Designing a minibinder for a bacterial thioesterase-like protein

An arginine projects from a loop of the target, a bacterial fluoroacetyl-CoA-specific thioesterase-like domain-containing protein, into a site that also includes an exposed strand and several helices. The binder is a 93-residue minibinder. All structures and binding outcomes here are computed predictions, not laboratory measurements.

Target sequence: MALRAGLRAETRHTVGPEDTAERVGSGDVPVLATPRLLALAEAATVRAVAGRLEEGRTSVGTRVELTHRAPTPVGGRVTVQAELTEVDGRRLVFAVTATDEAGATIGSGRIERLTVDRATFLARATG

Starting binder: DDDDLIPILELIFTDPYGVKITLSIYVNKDGNVVELTVNDVTYKIDEDQKDFEVDFEDPDGKDVSISVSVDENGSIFLSINGYGALAFAVLVR

Co-folded model of the target and the binder:
Amino acid sequence: MALRAGLRAETRHTVGPEDTAERVGSGDVPVLATPRLLALAEAATVRAVAGRLEEGRTSVGTRVELTHRAPTPVGGRVTVQAELTEVDGRRLVFAVTATDEAGATIGSGRIERLTVDRATFLARATG
Amino acid sequence: DDDDLIPILELIFTDPYGVKITLSIYVNKDGNVVELTVNDVTYKIDEDQKDFEVDFEDPDGKDVSISVSVDENGSIFLSINGYGALAFAVLVR
């Protein structure tokens, strides 16, 4: 079970009322909130390495850069694809791309994750 | 002491209307959240707070509330209420 560049996953989501924000320029139509798209992208990176970490290890997000290029109204479907592009020790770098149901790019970005020892992480939390 | 500020999370996002938000969370060497920075505004956080909220005005003048909670596992959850609900886990080291 090895981490290597090229691992991919995707998350598909239909925009519901709970996923939206109103913005100037939206025509008062509720559209997908950018922080929600960011959460979908983060989830895709988790899925891309699911089952590929050494036993006793997990990964955590450390840096997210996301450009949300186009609004998606309620009922629209989005797909966020994550690809692991770099493994540098414990540091993992992902490219993320979000598309709508027509295949048009609605956002893109870069996410970094850090692999950590799960037992050490839980011990710190219970202190 | 500036040696106690360790960055654990940086979010940089731009919405479809050109609004950019940069958010950074810092911990001390014990892993407690002690600072949050949003678009050049710095909020100092008492190290024993596990739940806190800051109010922030975005570049368009919109009021935004950012809520942070840290659970018993050290995971950080963020909610950015001016842009819809957002929650994701970030480890505190």

The binder's first strand pairs through backbone hydrogen bonds with target Thr62, Val64, Leu66 and His68. The target's arginine, Arg23, forms salt bridges with binder Asp15, Asp58 and Asp60. Each trial changes the best design so far and is compared with it.

Trial 1. Binder Ile12 rests against target Glu65, and binder Glu72 grazes target Ala125 and Thr126. What follows from Ile12 to Val and Glu72 to Gln?

Prediction: Predicted affinity is about the same, and the starting design stays. Val12 loses the Glu65 contact but keeps its backbone hydrogen bonds, which may matter more.

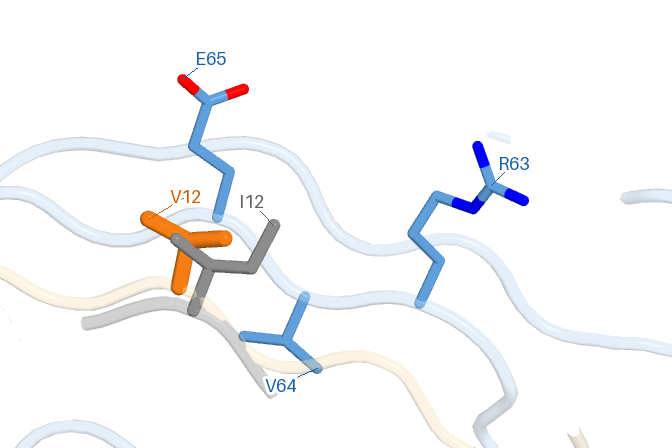
Binder Ile12 to Val, with the old side chain gray, the new one orange, and target Arg63, Val64 and Glu65 blue. Only one of the repeated predictions is pictured each time, with dashes for its possible hydrogen bonds; only those that persist from model to model count as bonds in the text.

Trial 2. Binder Lys62 sits near target Arg23, and binder Phe88 brushes target Glu42. What do Lys62 to Asn and Phe88 to Val do?

Prediction: The variant is predicted to bind better and becomes the best design so far. Asn62 lies against Arg23, while Val88 skims target Val60 and Gly61. Relief of repulsion between positive charges is a plausible reason, though neither change is tested alone.

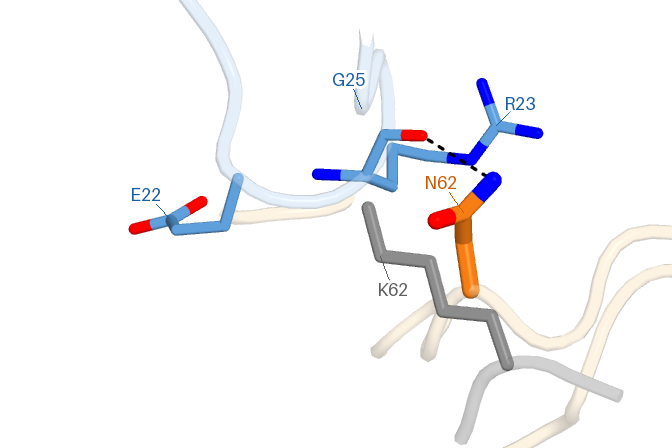
Binder Lys62 to Asn beside target Glu22, Arg23 and Gly25.

Trial 3. Binder Leu11 contacts target Val64, binder Pro16 nestles against target His68 through Pro71, and binder Ala85 grazes target Leu38, Ala39 and Glu42. How do Leu11 to Ser, Pro16 to Val and Ala85 to Arg fare?

Prediction: This is a far poorer predicted binder, and the changes are dropped. It cannot be placed reliably on the target, so its contacts are unknown. Losing the leucine's nonpolar bulk or the proline's fit could contribute.

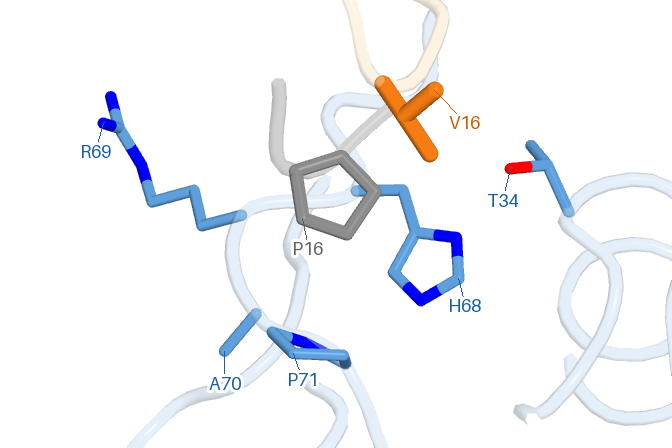
Binder Pro16 to Val with target Thr34 and His68 through Pro71.

Trial 4. Binder Tyr83 hydrogen-bonds to the backbone of target Glu18 and Thr20 and lies against target Asp19, Ala33, Pro35 and Arg36. Binder Asn62 meets target Arg23, while binder Val64 has no steady partner. What comes of Asn62 to Tyr, Val64 to Trp and Tyr83 to Met?

Prediction: Predicted affinity hardly moves, and nothing is kept. Tyr62 still meets Arg23, Trp64 reaches target Pro35, and Met83 covers much the same patch without the hydrogen bonds. Gains and losses may cancel.

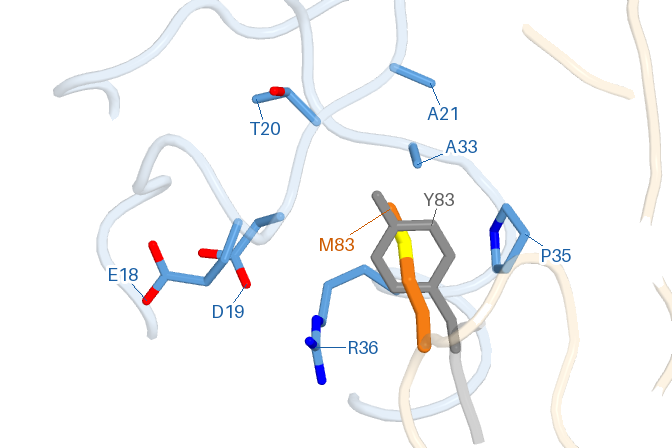
Binder Tyr83 to Met among target Glu18 through Ala21, Ala33, Pro35 and Arg36.

Trial 5. Binder Ile12 touches target Glu65, and binder Asp46 makes no lasting contact. What is the effect of Ile12 to Arg and Asp46 to Pro?

Prediction: The design is predicted to bind about as well, so neither is adopted. Arg12 forms a salt bridge with Glu65, but its closeness to positive target Arg63 may offset that attraction.

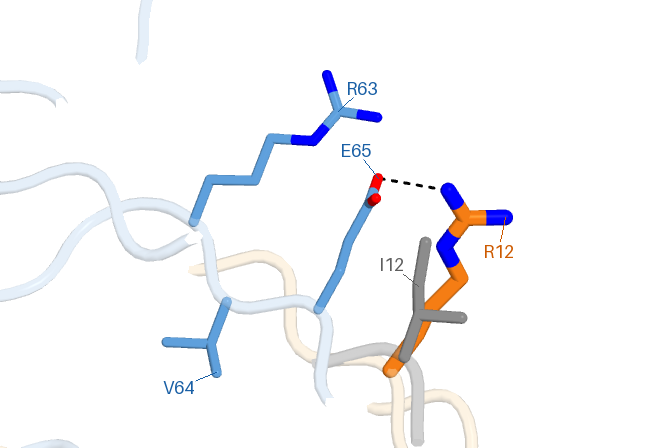
Binder Ile12 to Arg beside target Arg63, Val64 and Glu65.

Trial 6. Binder Asn62 and Val92 contact target Arg23 and Arg124 respectively, and binder Asn81 brushes target Ala21. What happens with Asn62 to His, Asn81 to Gly and Val92 to Met?

Prediction: Predicted affinity falls, and the variant is set aside. His62 stays against Arg23, but Gly81 and Met92 have no steady target contact, which may account for the decline.

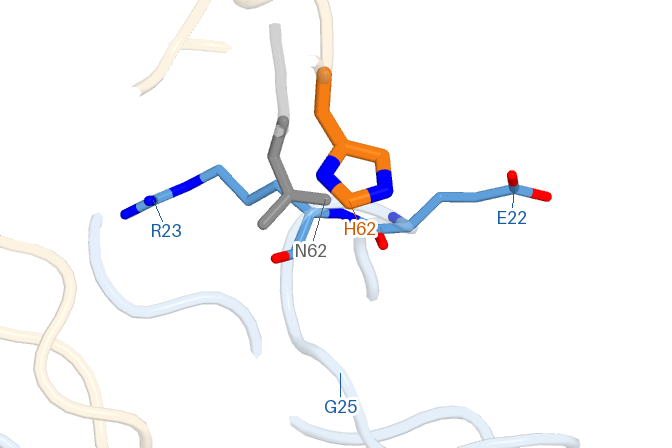
Binder Asn62 to His near target Glu22, Arg23 and Gly25.

Trial 7. Binder Pro16 fits against target His68 through Pro71, binder Ile8 skims target Gly61 and Thr62, and binder Asn81 grazes target Ala21. What about Ile8 to Ala, Pro16 to Asp and Asn81 to His?

Prediction: Together they are expected to reduce affinity sharply and are discarded. No dependable bound arrangement emerges. As in trial 3, Pro16 is replaced, suggesting that its rigid ring matters, although other changes accompany it both times.

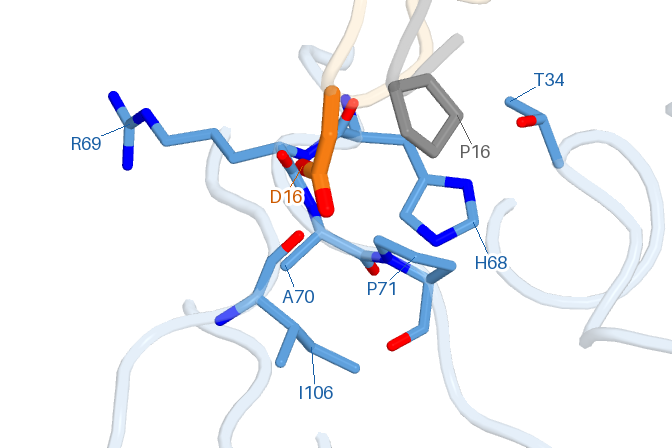
Binder Pro16 to Asp, laid onto the earlier design's pose, with target Thr34, His68 through Pro71 and Ile106.

Trial 8. Binder Thr14 pairs with the backbone of target Leu66 and His68 and touches target Thr67, while binder Glu72 brushes target Ala125. How do Thr14 to Val and Glu72 to Asp affect binding?

Prediction: The variant is predicted to bind far worse and is not kept. The binder shifts, neither new residue holds a steady contact, and binder Pro16 loses target Arg69. Disrupted strand pairing is a likely factor, but the contacts do not explain why such modest changes move the binder.

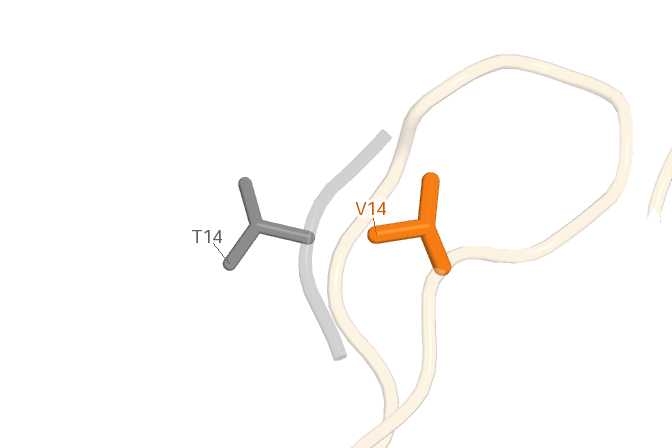
Binder Thr14 to Val, with the two binders overlaid and no target residue drawn.

Trial 9. Binder Ile80 leans on target Pro35, binder Ala89 on target Phe121, and binder Val90 just reaches target Arg124. What results from Ile80 to Ser, Ala89 to Val and Val90 to Ala?

Prediction: Predicted affinity falls steeply, and the changes are dropped. The binder sits differently, with Ser80 off Pro35, Val89 grazing target Glu42 and Ala90 grazing target Val60. Binder Leu9 also parts from target Thr62, and binder Asn62 from target Arg23. Losing nonpolar contact with Pro35 is one possible cause.

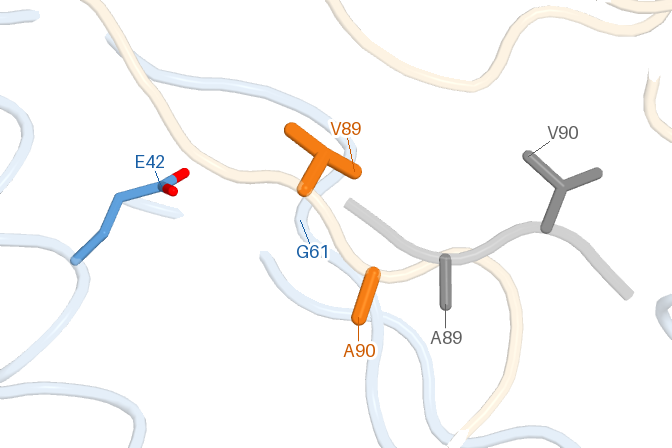
Binder Ala89 to Val and Val90 to Ala, with the two binders overlaid, near target Glu42 and Gly61.

Trial 10. Binder Ile12 contacts target Glu65, binder Ala89 meets target Phe121, and binder Val90 skims target Arg124. What do Ile12 to Arg, Ala89 to Gly and Val90 to Met bring?

Prediction: The result is a better predicted binder, and all three are carried forward. Arg12 keeps the strand pairing, Gly89 brushes target Val60, and Met90 settles against target Arg118 and Phe121. Binder Val92 also gains Phe121, and binder Leu11 and Leu86 gain target Leu38 as binder Phe13 loses it. Since Arg12 brings no evident gain in trial 5, the new packing around Phe121 seems the likelier reason.

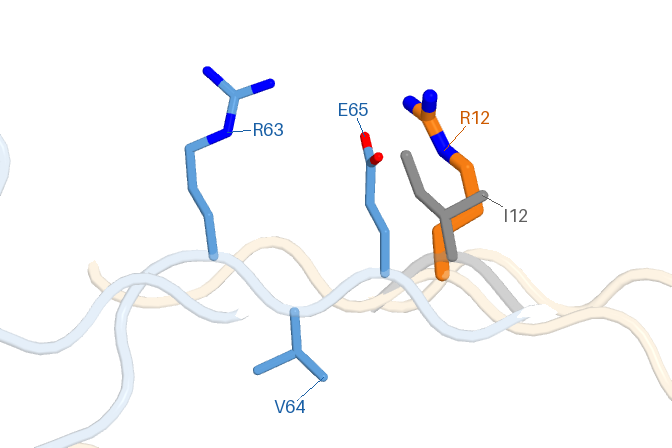
Binder Ile12 to Arg opposite target Arg63, Val64 and Glu65.

Trial 11. Binder Phe13 touches target Thr34 and Leu66, and binder Leu86 touches target Leu38 and Glu42. Binder Tyr83 covers the patch around target Pro35 and hydrogen-bonds to target Thr20. How do Phe13 to Met, Tyr83 to Phe and Leu86 to Met fare?

Prediction: Predicted affinity rises, making this the best design so far. Met13 adds Pro35 to its partners, Phe83 keeps the patch without the hydrogen bond, and Met86 contacts target Glu42 and Val64. Flexible methionines may fit better between the target's helix and strand, though no change is isolated.

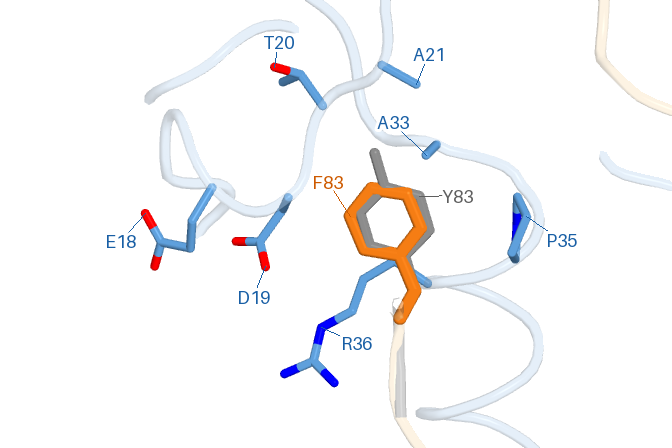
Binder Tyr83 to Phe among target Glu18 through Ala21, Ala33, Pro35 and Arg36.

Trial 12. Binder Met13 lies against target Thr34, Pro35 and Leu66, and binder Lys29 grazes target Arg124. What follows from Met13 to Lys and Lys29 to Asp?

Prediction: The pair is expected to reduce affinity greatly and is rejected. The binder has no reliable placement, plausibly because lysine brings a charge into a largely nonpolar spot.

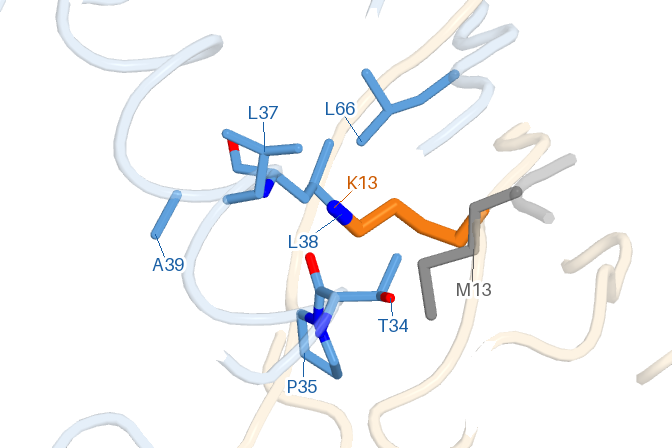
Binder Met13 to Lys, laid onto the earlier design's pose, with target Thr34, Pro35, Leu38 and Leu66.

Trial 13. Binder Asp60 forms a salt bridge with target Arg23, and binder Phe83 covers target Asp19, Ala33, Pro35 and Arg36. What happens with Asp60 to Asn and Phe83 to Tyr?

Prediction: Predicted affinity holds roughly level, and neither change stays. Tyr83 regains the hydrogen bond to target Thr20, while binder Asn60 and Tyr17 lose touch with Arg23. These effects may be small or may balance.

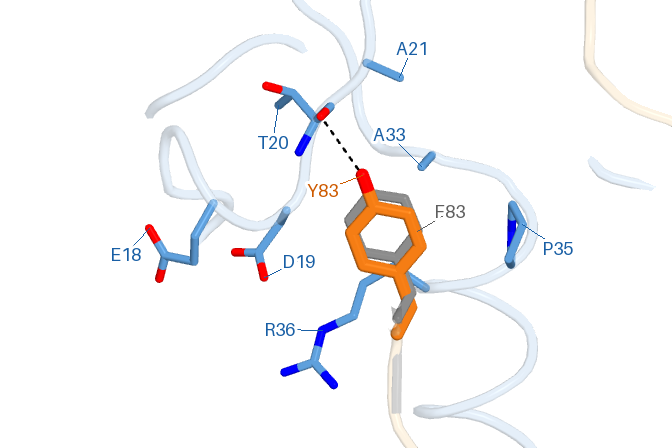
Binder Phe83 to Tyr beside target Asp19, Thr20, Ala33, Pro35 and Arg36.

Trial 14. Binder Glu10 pairs with the backbone of target Thr62 and Val64. Binder Tyr17 rests on target Arg23, which binder Val19 only brushes. What comes of Glu10 to Leu, Tyr17 to Phe and Val19 to Phe?

Prediction: This is a comparable predicted binder, so the best design so far stands. Leu10 keeps the pairing and adds target Arg63, Phe17 adds target Gly25, Ser26 and Pro71, and Phe19 still just brushes Arg23. Losses may offset this, as binder Asn62 gives up a hydrogen bond to target Val24 and binder Val92 leaves target Phe121.

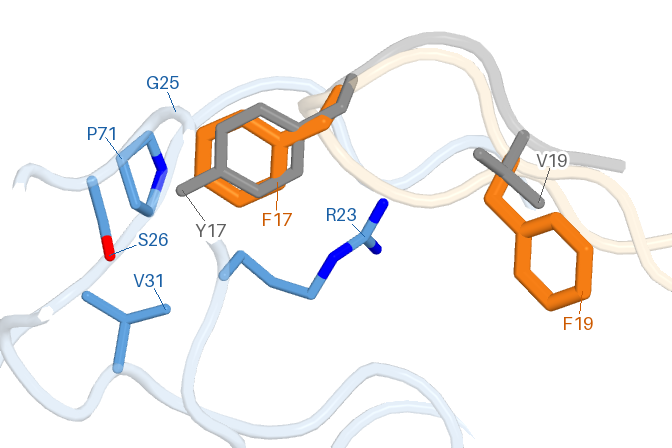
Binder Tyr17 to Phe and Val19 to Phe near target Arg23, Gly25, Ser26, Val31 and Pro71.

Trial 15. Binder Lys29 skims target Arg124, binder Asp60 bridges to target Arg23, and binder Met86 contacts target Glu42 and Val64. What do Lys29 to Leu, Asp60 to Glu and Met86 to Glu do?

Prediction: The design is predicted to bind worse and is set aside. Leu29 has no steady contact, and Glu60 loses the salt bridge. Glu86 makes a backbone hydrogen bond to Glu42 but puts like charges together. Both the repulsion and the lost bridge could contribute.

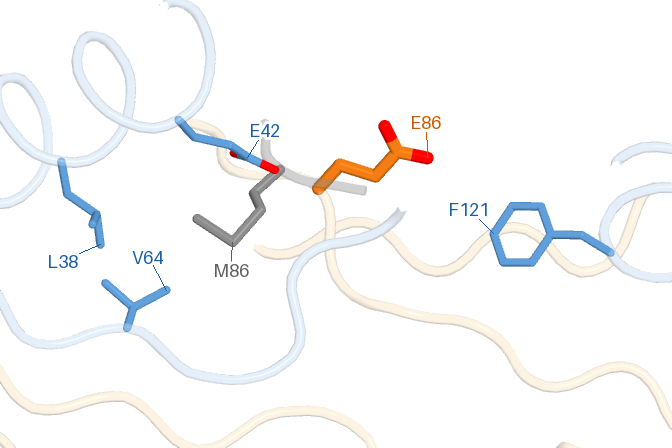
Binder Met86 to Glu with target Leu38, Glu42, Val64 and Phe121.

Trial 16. Binder Met86 meets target Glu42 and Val64, and binder Met90 meets target Arg118 and Phe121. What is the effect of Met86 to Pro and Met90 to Leu?

Prediction: Predicted affinity falls, and both are dropped. Pro86 keeps only Glu42, Leu90 has no lasting partner, and binder Ala87 loses its backbone hydrogen bond with target Gly61. Proline may distort the strand, and leucine may lack methionine's reach.

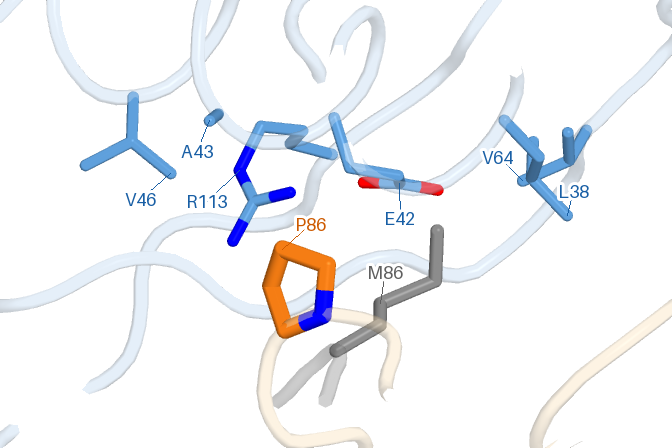
Binder Met86 to Pro near target Leu38, Glu42, Val46, Val64 and Arg113.

The best design overall comes from trial 11 and is predicted to bind far better than the start. It carries Ile12 to Arg, Phe13 to Met, Lys62 to Asn, Tyr83 to Phe, Leu86 to Met, Phe88 to Val, Ala89 to Gly and Val90 to Met.

Final binder: DDDDLIPILELRMTDPYGVKITLSIYVNKDGNVVELTVNDVTYKIDEDQKDFEVDFEDPDGNDVSISVSVDENGSIFLSINGFGAMAVGMLVR

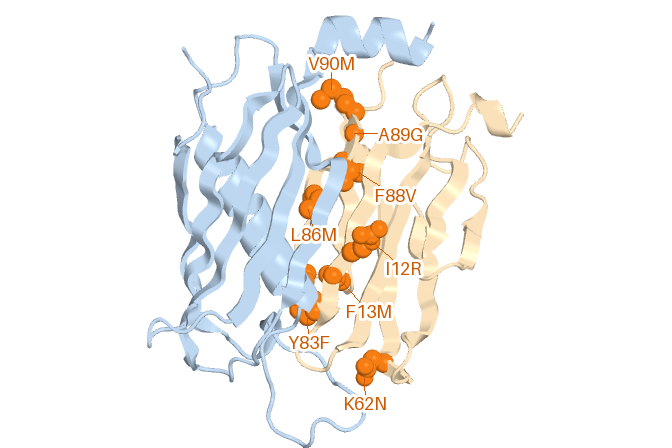
The final complex, with the target pale blue, the binder pale orange and side chains that differ from the start as orange spheres.

The predictions favor a binder whose positions 10, 12 and 14 pair with the target strand from Thr62 to His68. Side chains can vary at binder positions 10 and 12, while Thr14 and Pro16 appear best retained. Around target Pro35, they favor nonpolar binder Met13 and Ile80, with Phe or Tyr at 83. Binder Met86 suits target Glu42 and Val64, and binder Met90 reaches target Arg118 and Phe121. Near target Arg23, the favored design has aspartates at binder positions 15 and 60 and a neutral asparagine at 62.

Because the changes come in groups, the cautions are inferences. In the binder, the predictions argue against positive charge at 13 or 62, glutamate or proline at 86, and small polar replacements for Leu11 or Ile80.